A leucine on one helix of stage V sporulation protein S, a bacterial protein, lies at the centre of the site this nanobody covers. Small glycine and alanine residues follow it along the helix, and a neighbouring sheet offers a lysine and a hydrophobic patch. Every structure and binding effect described here is computed, not measured.

The target sequence is MDNEVLKVSGQSSPKLVAGAIASVVRRDGGVSVQAVGAGAVNQAVKAIAIARDYVAPNGIDLVSMPAFFKIDTDDGIKTGIRFFLEPRAPQP

The starting nanobody is EVQLQESGGGLVQAGGSLRLSCAASGSISSIAIMGWYRQAPGKQREVVAVIASSGSTFYVDSVKGRFTISRDNAKNTVYLQMNSLKPEDTAVYYCNVERDSWDGKEEWGKGTLVTVSS

Predicted structure:
Amino acid sequence: MDNEVLKVSGQSSPKLVAGAIASVVRRDGGVSVQAVGAGAVNQAVKAIAIARDYVAPNGIDLVSMPAFFKIDTDDGIKTGIRFFLEPRAPQP
Amino acid sequence: EVQLQESGGGLVQAGGSLRLSCAASGSISSIAIMGWYRQAPGKQREVVAVIASSGSTFYVDSVKGRFTISRDNAKNTVYLQMNSLKPEDTAVYYCNVERDSWDGKEEWGKGTLVTVSS
Repeated sequence: MDNEVLKVSGQSSPKLVAGAIASVVRRDGGVSVQAVGAGAVNQAVKAIAIARDYVAPNGIDLVSMPAFFKIDTDDGIKTGIRFFLEPRAPQP
Repeated sequence: EVQLQESGGGLVQAGGSLRLSCAASGSISSIAIMGWYRQAPGKQREVVAVIASSGSTFYVDSVKGRFTISRDNAKNTVYLQMNSLKPEDTAVYYCNVERDSWDGKEEWGKGTLVTVSS
């Protein structure tokens, strides 16, 4: 599903964001996390790391794939990083 | 730009129930994630429950089955229904929110004290 996107700032609480990641991944099988700026990226990565611990007891091996994204605002274009989060496919 | 006011704490006997509320002032559409933390004396603040804007919820294992988080988007308010309370639940409970923005600021309330006596 492509419907839930979590926006993160440099002031975001990694544990709060991680809880949201875990809840959405368990329900939908994936989530996107968006960060603009170095501080926001730091908090997003911390949140992803915590979320892996939250979902591991459910048998979910959460992986992330970063990509650049652009947001067109009234005041110009901003470039950020979007993390696509999903369970890793099982290995034989 | 968001102010938080927690309420509903108090003294309760083990096995009892309390309902915490946290009202956020500001734009209703700007809050994506709401949650509750607690801090017991001499311990670090820990997350308790989280609710995303979609309504999906997360609970730490120690409260699973006993606590229920919910939100009322019309009132911009998050709730924590706490049942089967134990003395180990004694703490100051704080709410925290994540705005639906990339440049949000950290917002914490003053907290509300919950004391569970045996």

Numbering runs sequentially along each chain, not by an antibody scheme. At the start, binder I33, Y37, V50, N96 and E98 surround target L16, CDR2 follows the helix toward target R27, and CDR3 reaches the sheet. Each round edits the parent sequence, the best design so far.

## Round 1: CDR2 and the CDR3 tip

It seems that S54D+S101F+G104Y binds far less strongly than the parent sequence, as predicted, and the model cannot place it reliably. Binder S54 hydrogen-bonds to target E4 and R27, so an aspartate could be repelled by E4. Binder G104 makes a backbone hydrogen bond to target S9, and rings here and at the lightly engaged S101 may crowd the loop. Any of the three could be responsible.

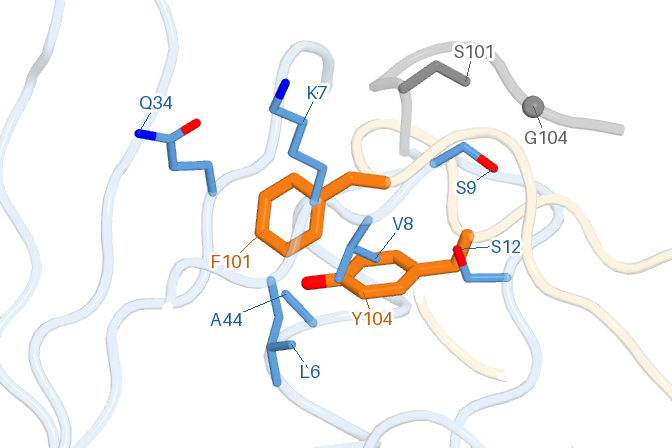
S101F and G104Y overlaid on the earlier pose near target K7, V8 and S9, with old side chains gray, new ones orange and target residues blue. The close-ups each come from a single predicted structure, whose polar contacts are dashed; the text counts only contacts that most of the models share.

## Round 2: Alanine at 50

For V50A, the prediction is a large setback. Binder V50 rests against target L16, G19 and A20, whereas alanine only grazes L16. Glycine and alanine offer little side chain of their own, so the binder probably has to fill this space.

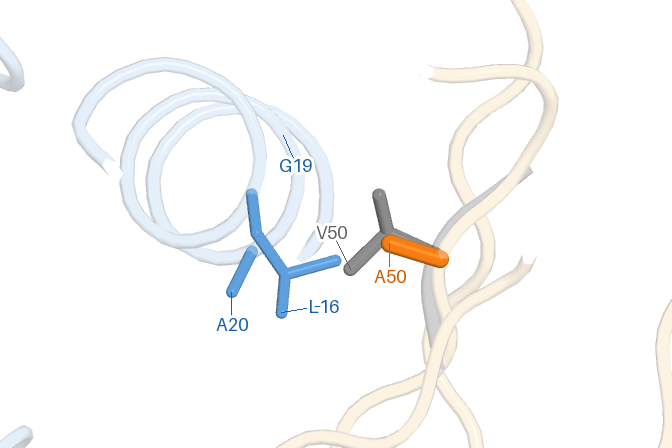
V50A beside target L16, G19 and A20.

## Round 3: Tryptophan at 58

Checked in silico, F58W looks like a wash. The larger binder ring keeps the contacts with target G19, A22 and Y54 and adds S23. There seems to be room for it but no clear reward, and the parent sequence stays.

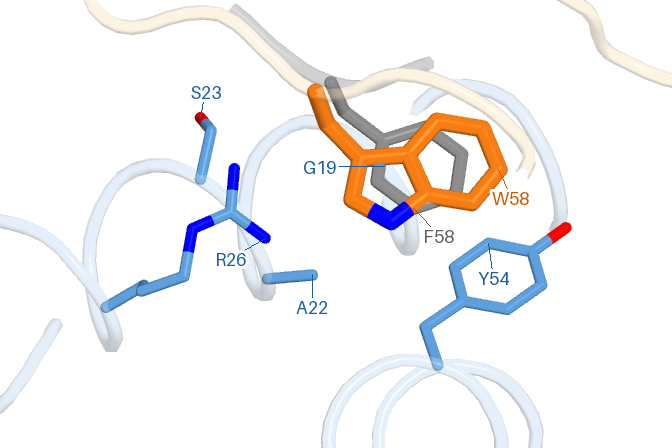
F58W among target G19, A22, S23 and Y54.

## Round 4: Positions 56, 58 and 106

S56G+F58W+E106N is predicted to bind more strongly than the parent sequence. Binder G56 gives up the serine's hydrogen bond to target S23, W58 covers the same residues as the phenylalanine, and N106 lightly brushes target S12 and S13 as well as Q11. These contacts do not explain the gain. Since F58W alone is neutral, I suspect a freer CDR2 turn, the removal of a negative charge, or the combination. All three edits carry forward.

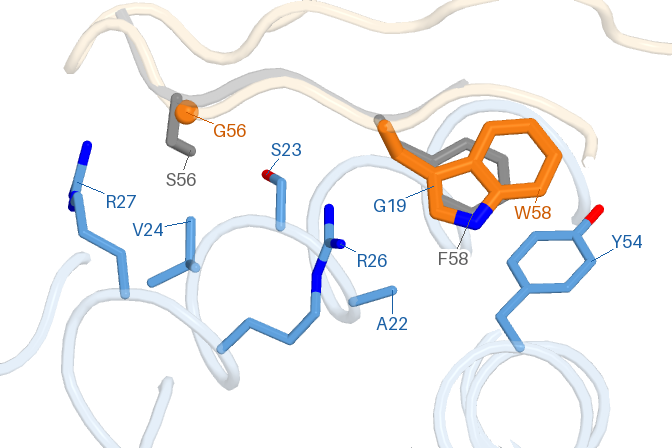
F58W and S56G near target A22, S23, R27 and Y54.

## Round 5: Positions 52, 58 and 106

A52F+W58Y+N106S amounts to a large predicted setback, with no dependable binding pose. Binder A52 sits just off target E4, A20, S23 and V24, in a gap that may be too small for phenylalanine. The changed ring at 58 and the shorter side chain at 106 could also contribute.

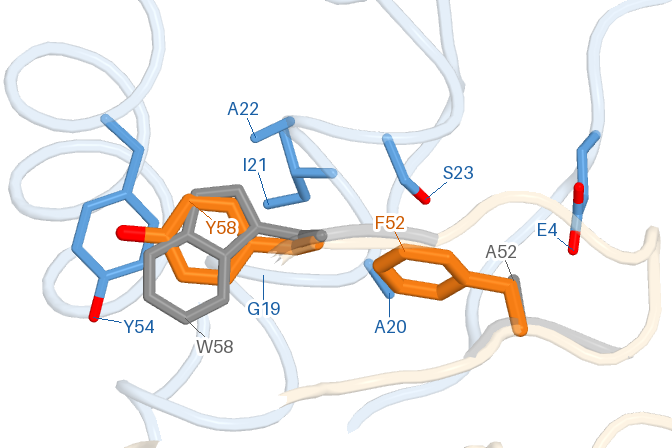
W58Y and A52F overlaid on the earlier pose near target G19, A20, S23 and Y54.

## Round 6: Two acids and a smaller ring

In silico, S54E+S101D+W102F looks like a downgrade. Binder E54 keeps the backbone hydrogen bond to target R27 but loses the serine's side-chain bonds and brings a negative charge close to target E4. D101 still only skims target K7, and F102 touches the same sheet residues as the tryptophan, including V36, F69 and I71. Repulsion is the most visible cost, though the smaller ring may matter too.

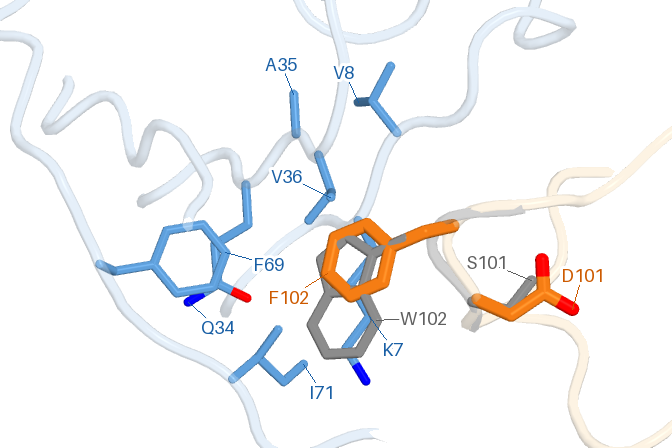
W102F and S101D near target K7, Q34, V36, F69 and I71.

## Round 7: Positions 33, 55 and 98

The I33Y+G55Y+E98I variant is expected to bind far less strongly, and its placement is uncertain. Binder I33 fits against target L6, L16, V17 and A20, where tyrosine may be too large. Isoleucine at 98 cannot make the glutamate's hydrogen bonds to target S12 and S13, and tyrosine at 55 may strain the turn near target R27. The effects cannot be separated.

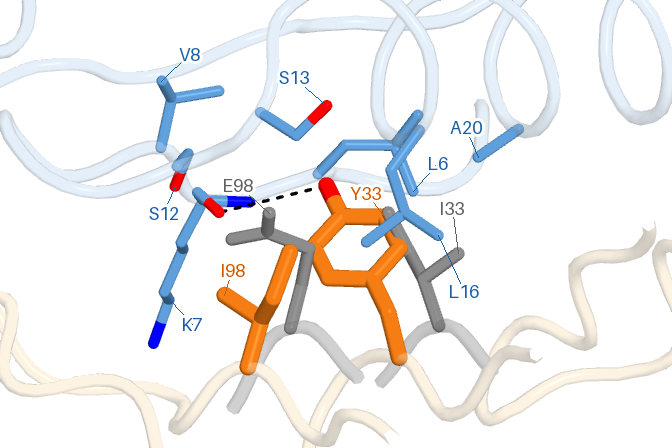
I33Y and E98I near target S12, S13, L16 and A20.

## Round 8: Positions 50, 52 and 103

The computed verdict on V50Y+A52T+D103H is a large setback, again without a trustworthy pose. Binder V50 already meets the target helix, so a tyrosine could push the chains apart. That is my main suspect, but threonine near target A20 and V24 and histidine near target S9 are not tested alone.

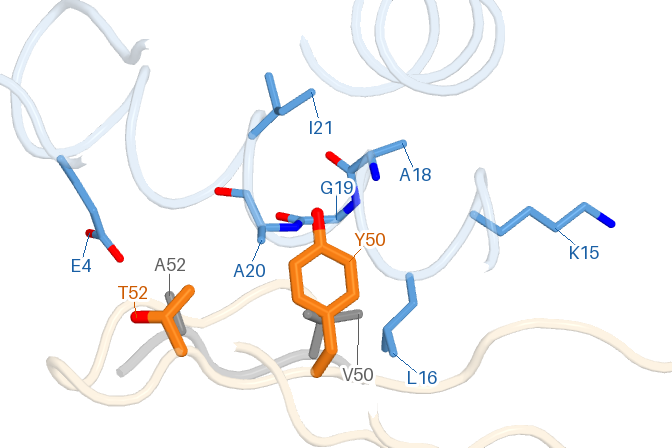
V50Y and A52T overlaid on the earlier pose near target L16, G19 and A20.

## Round 9: Methionine at 50

Modelled alone, V50M looks like a severe downgrade, and no convincing complex forms. Methionine is hydrophobic too, but longer and unbranched. With the alanine result, this suggests that the space over target L16, G19 and A20 closely matches the size and shape of valine.

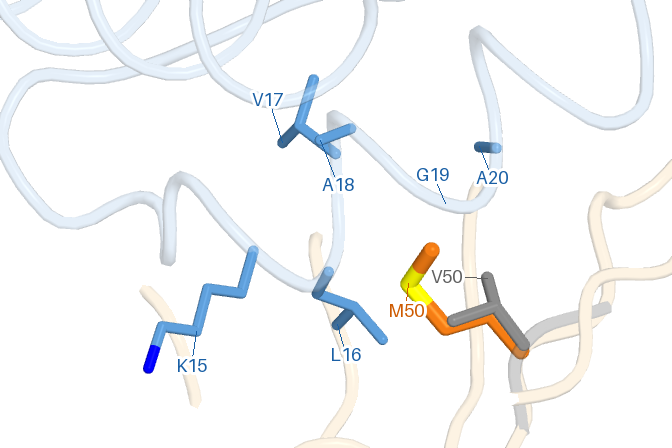
V50M overlaid on the earlier pose beside target L16, G19 and A20.

## Round 10: Positions 33, 56 and 101

It seems from the model that I33L+G56T+S101D binds about as strongly as the parent sequence. Binder L33 keeps target L16, V17 and A20 but loses L6, while T56 hydrogen-bonds to the backbone of target S23 and leans on R27. D101 makes no lasting contact. Elsewhere, binder S54 loses its backbone bond to R27, and D100 its packing against target K7. Gains and losses may cancel, and nothing is carried forward.

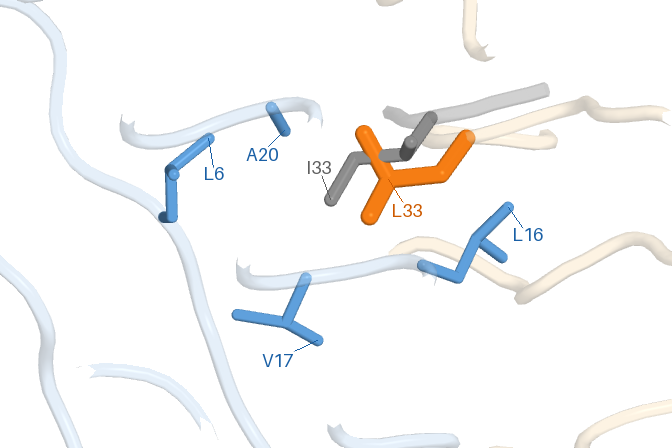
I33L beside target L6, L16, V17 and A20.

## Round 11: Three glycines

For G35K+G55P+G56L, the prediction is a major setback, with no settled pose. Binder G35 lies close to target L16, so lysine would bring bulk and charge to the hydrophobic centre. Proline and leucine could also distort the CDR2 turn beside target S23 and R27. Either problem might be enough.

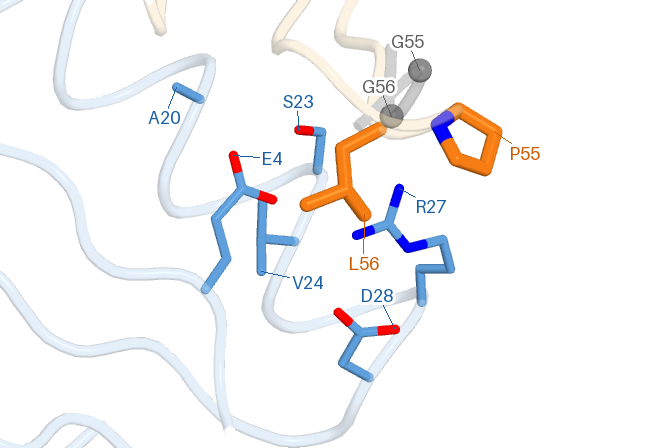
G56L and G55P overlaid on the earlier pose near target S23, V24 and R27.

## Round 12: Valine at 52

Checked in silico, A52V looks like an upgrade. Where the binder's alanine hardly reaches the helix, valine settles against target A20 and V24. Binder Y37 also gains contact with target K15, and V47 with target Y54, while I33 loses target L6. Two extra methyl groups appear to fill a small hydrophobic gap, and this variant becomes the parent sequence.

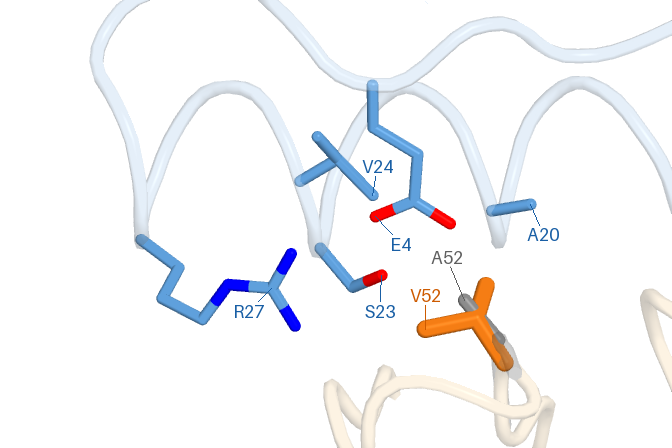
A52V beside target A20, S23 and V24.

## Round 13: Tyrosine at 100

D100Y is predicted to bind far less strongly than the parent sequence. Binder D100 forms a salt bridge with target K7, whereas tyrosine only brushes target E4, V5 and K7. Binder W102 also loses its hydrogen bond to target Q34, so the charge pair probably helps hold CDR3 against the sheet.

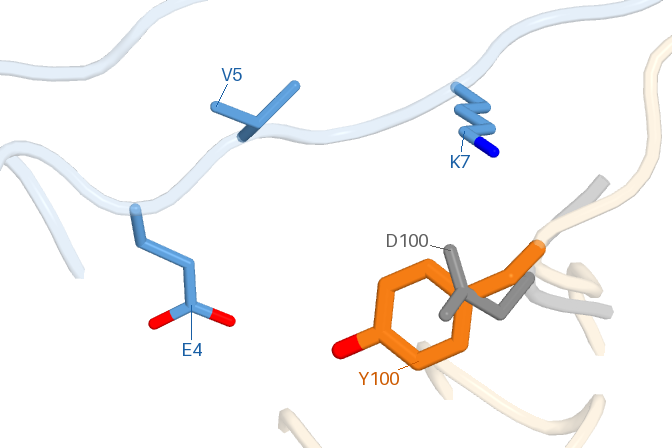
D100Y near target E4, V5 and K7.

## Round 14: Positions 30, 98 and 99

S30G+E98D+R99K comes out as a neutral change in the prediction. Binder D98 keeps the hydrogen bond to target S12 but no longer reaches S13, L16 or V17, and binder V47 loses target Y54. Position 30 stays off the interface, and K99 skims target K7 as the arginine does. A shorter acid seems tolerable in this combination, but the parent sequence stays.

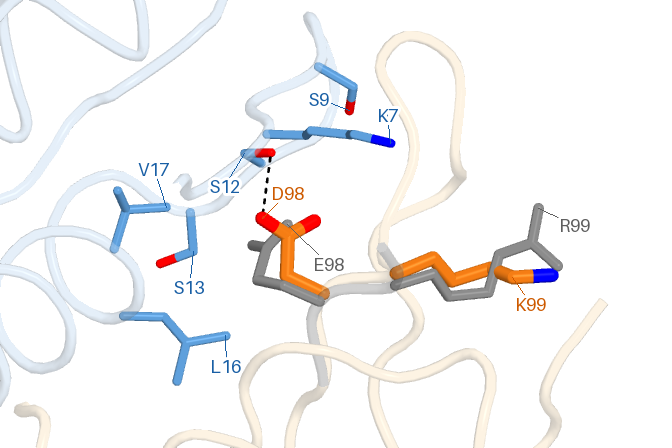
E98D and R99K near target K7, S12, S13 and L16.

## Round 15: Alanine at 34

In the model, M34A looks like a wash and is not kept. Either binder residue only grazes target L16, and the loss of binder V47's contact with target Y54 has no evident cost. This side chain normally points into a nanobody's core, so the result says little about folding stability.

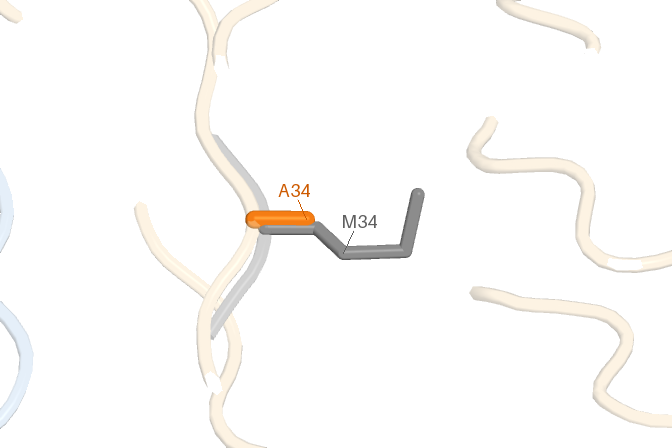
M34A, with no target residue close enough to be drawn.

## Round 16: Tyrosine at 31

The I31Y variant is expected to bind about as strongly as the parent sequence. Neither binder side chain stays in contact with the target, so the ring has little to offer. Binder V47 and D100 lose some packing against target Y54 and K7, respectively, and the edit is not kept.

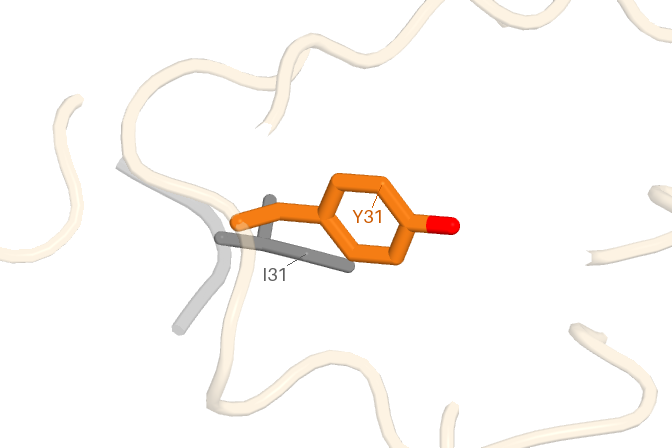
I31Y, with no target residue close enough to be drawn.

## What the target wants

The best design is the round 12 variant, A52V+S56G+F58W+E106N relative to the start. It has a confidently modelled interface and is predicted to bind far better than the starting nanobody.

Its sequence is EVQLQESGGGLVQAGGSLRLSCAASGSISSIAIMGWYRQAPGKQREVVAVIVSSGGTWYVDSVKGRFTISRDNAKNTVYLQMNSLKPEDTAVYYCNVERDSWDGKNEWGKGTLVTVSS

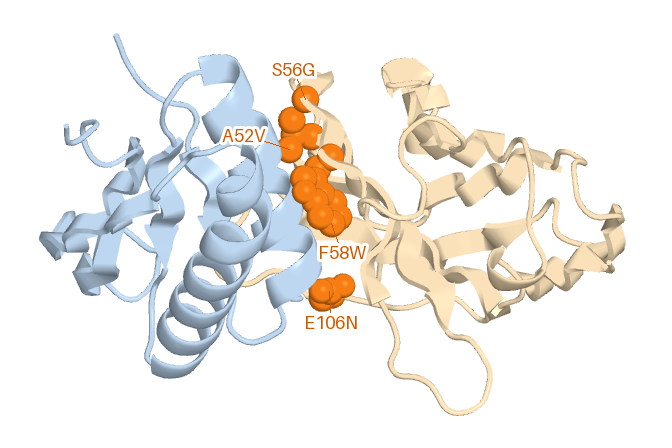
The final complex, with the target pale blue, the binder pale orange and side chains that differ from the start as orange spheres.

The predictions favor compact hydrophobic side chains along the target helix: valine at binder 50 over target L16, G19 and A20, valine at 52 against A20 and V24, and isoleucine or perhaps leucine at 33. Phenylalanine or tryptophan at binder 58 covers target A22 and Y54. Binder Y37 beside target L16 and W102 on the sheet also carry the modelled interface, though neither is tested alone.

Around this core, the predictions favor an aspartate at binder 100 for target K7 and, less certainly, an acid at 98 for target S12 and a neutral serine at 54 between target E4 and R27. Binder N106 hydrogen-bonds to the backbone of target Q11 in the final model. The clearest things to avoid are resizing V50 and removing the salt bridge. Acids at binder 54 and bulky replacements for glycines 35, 55 and 104 also fare poorly, though only ever alongside other edits.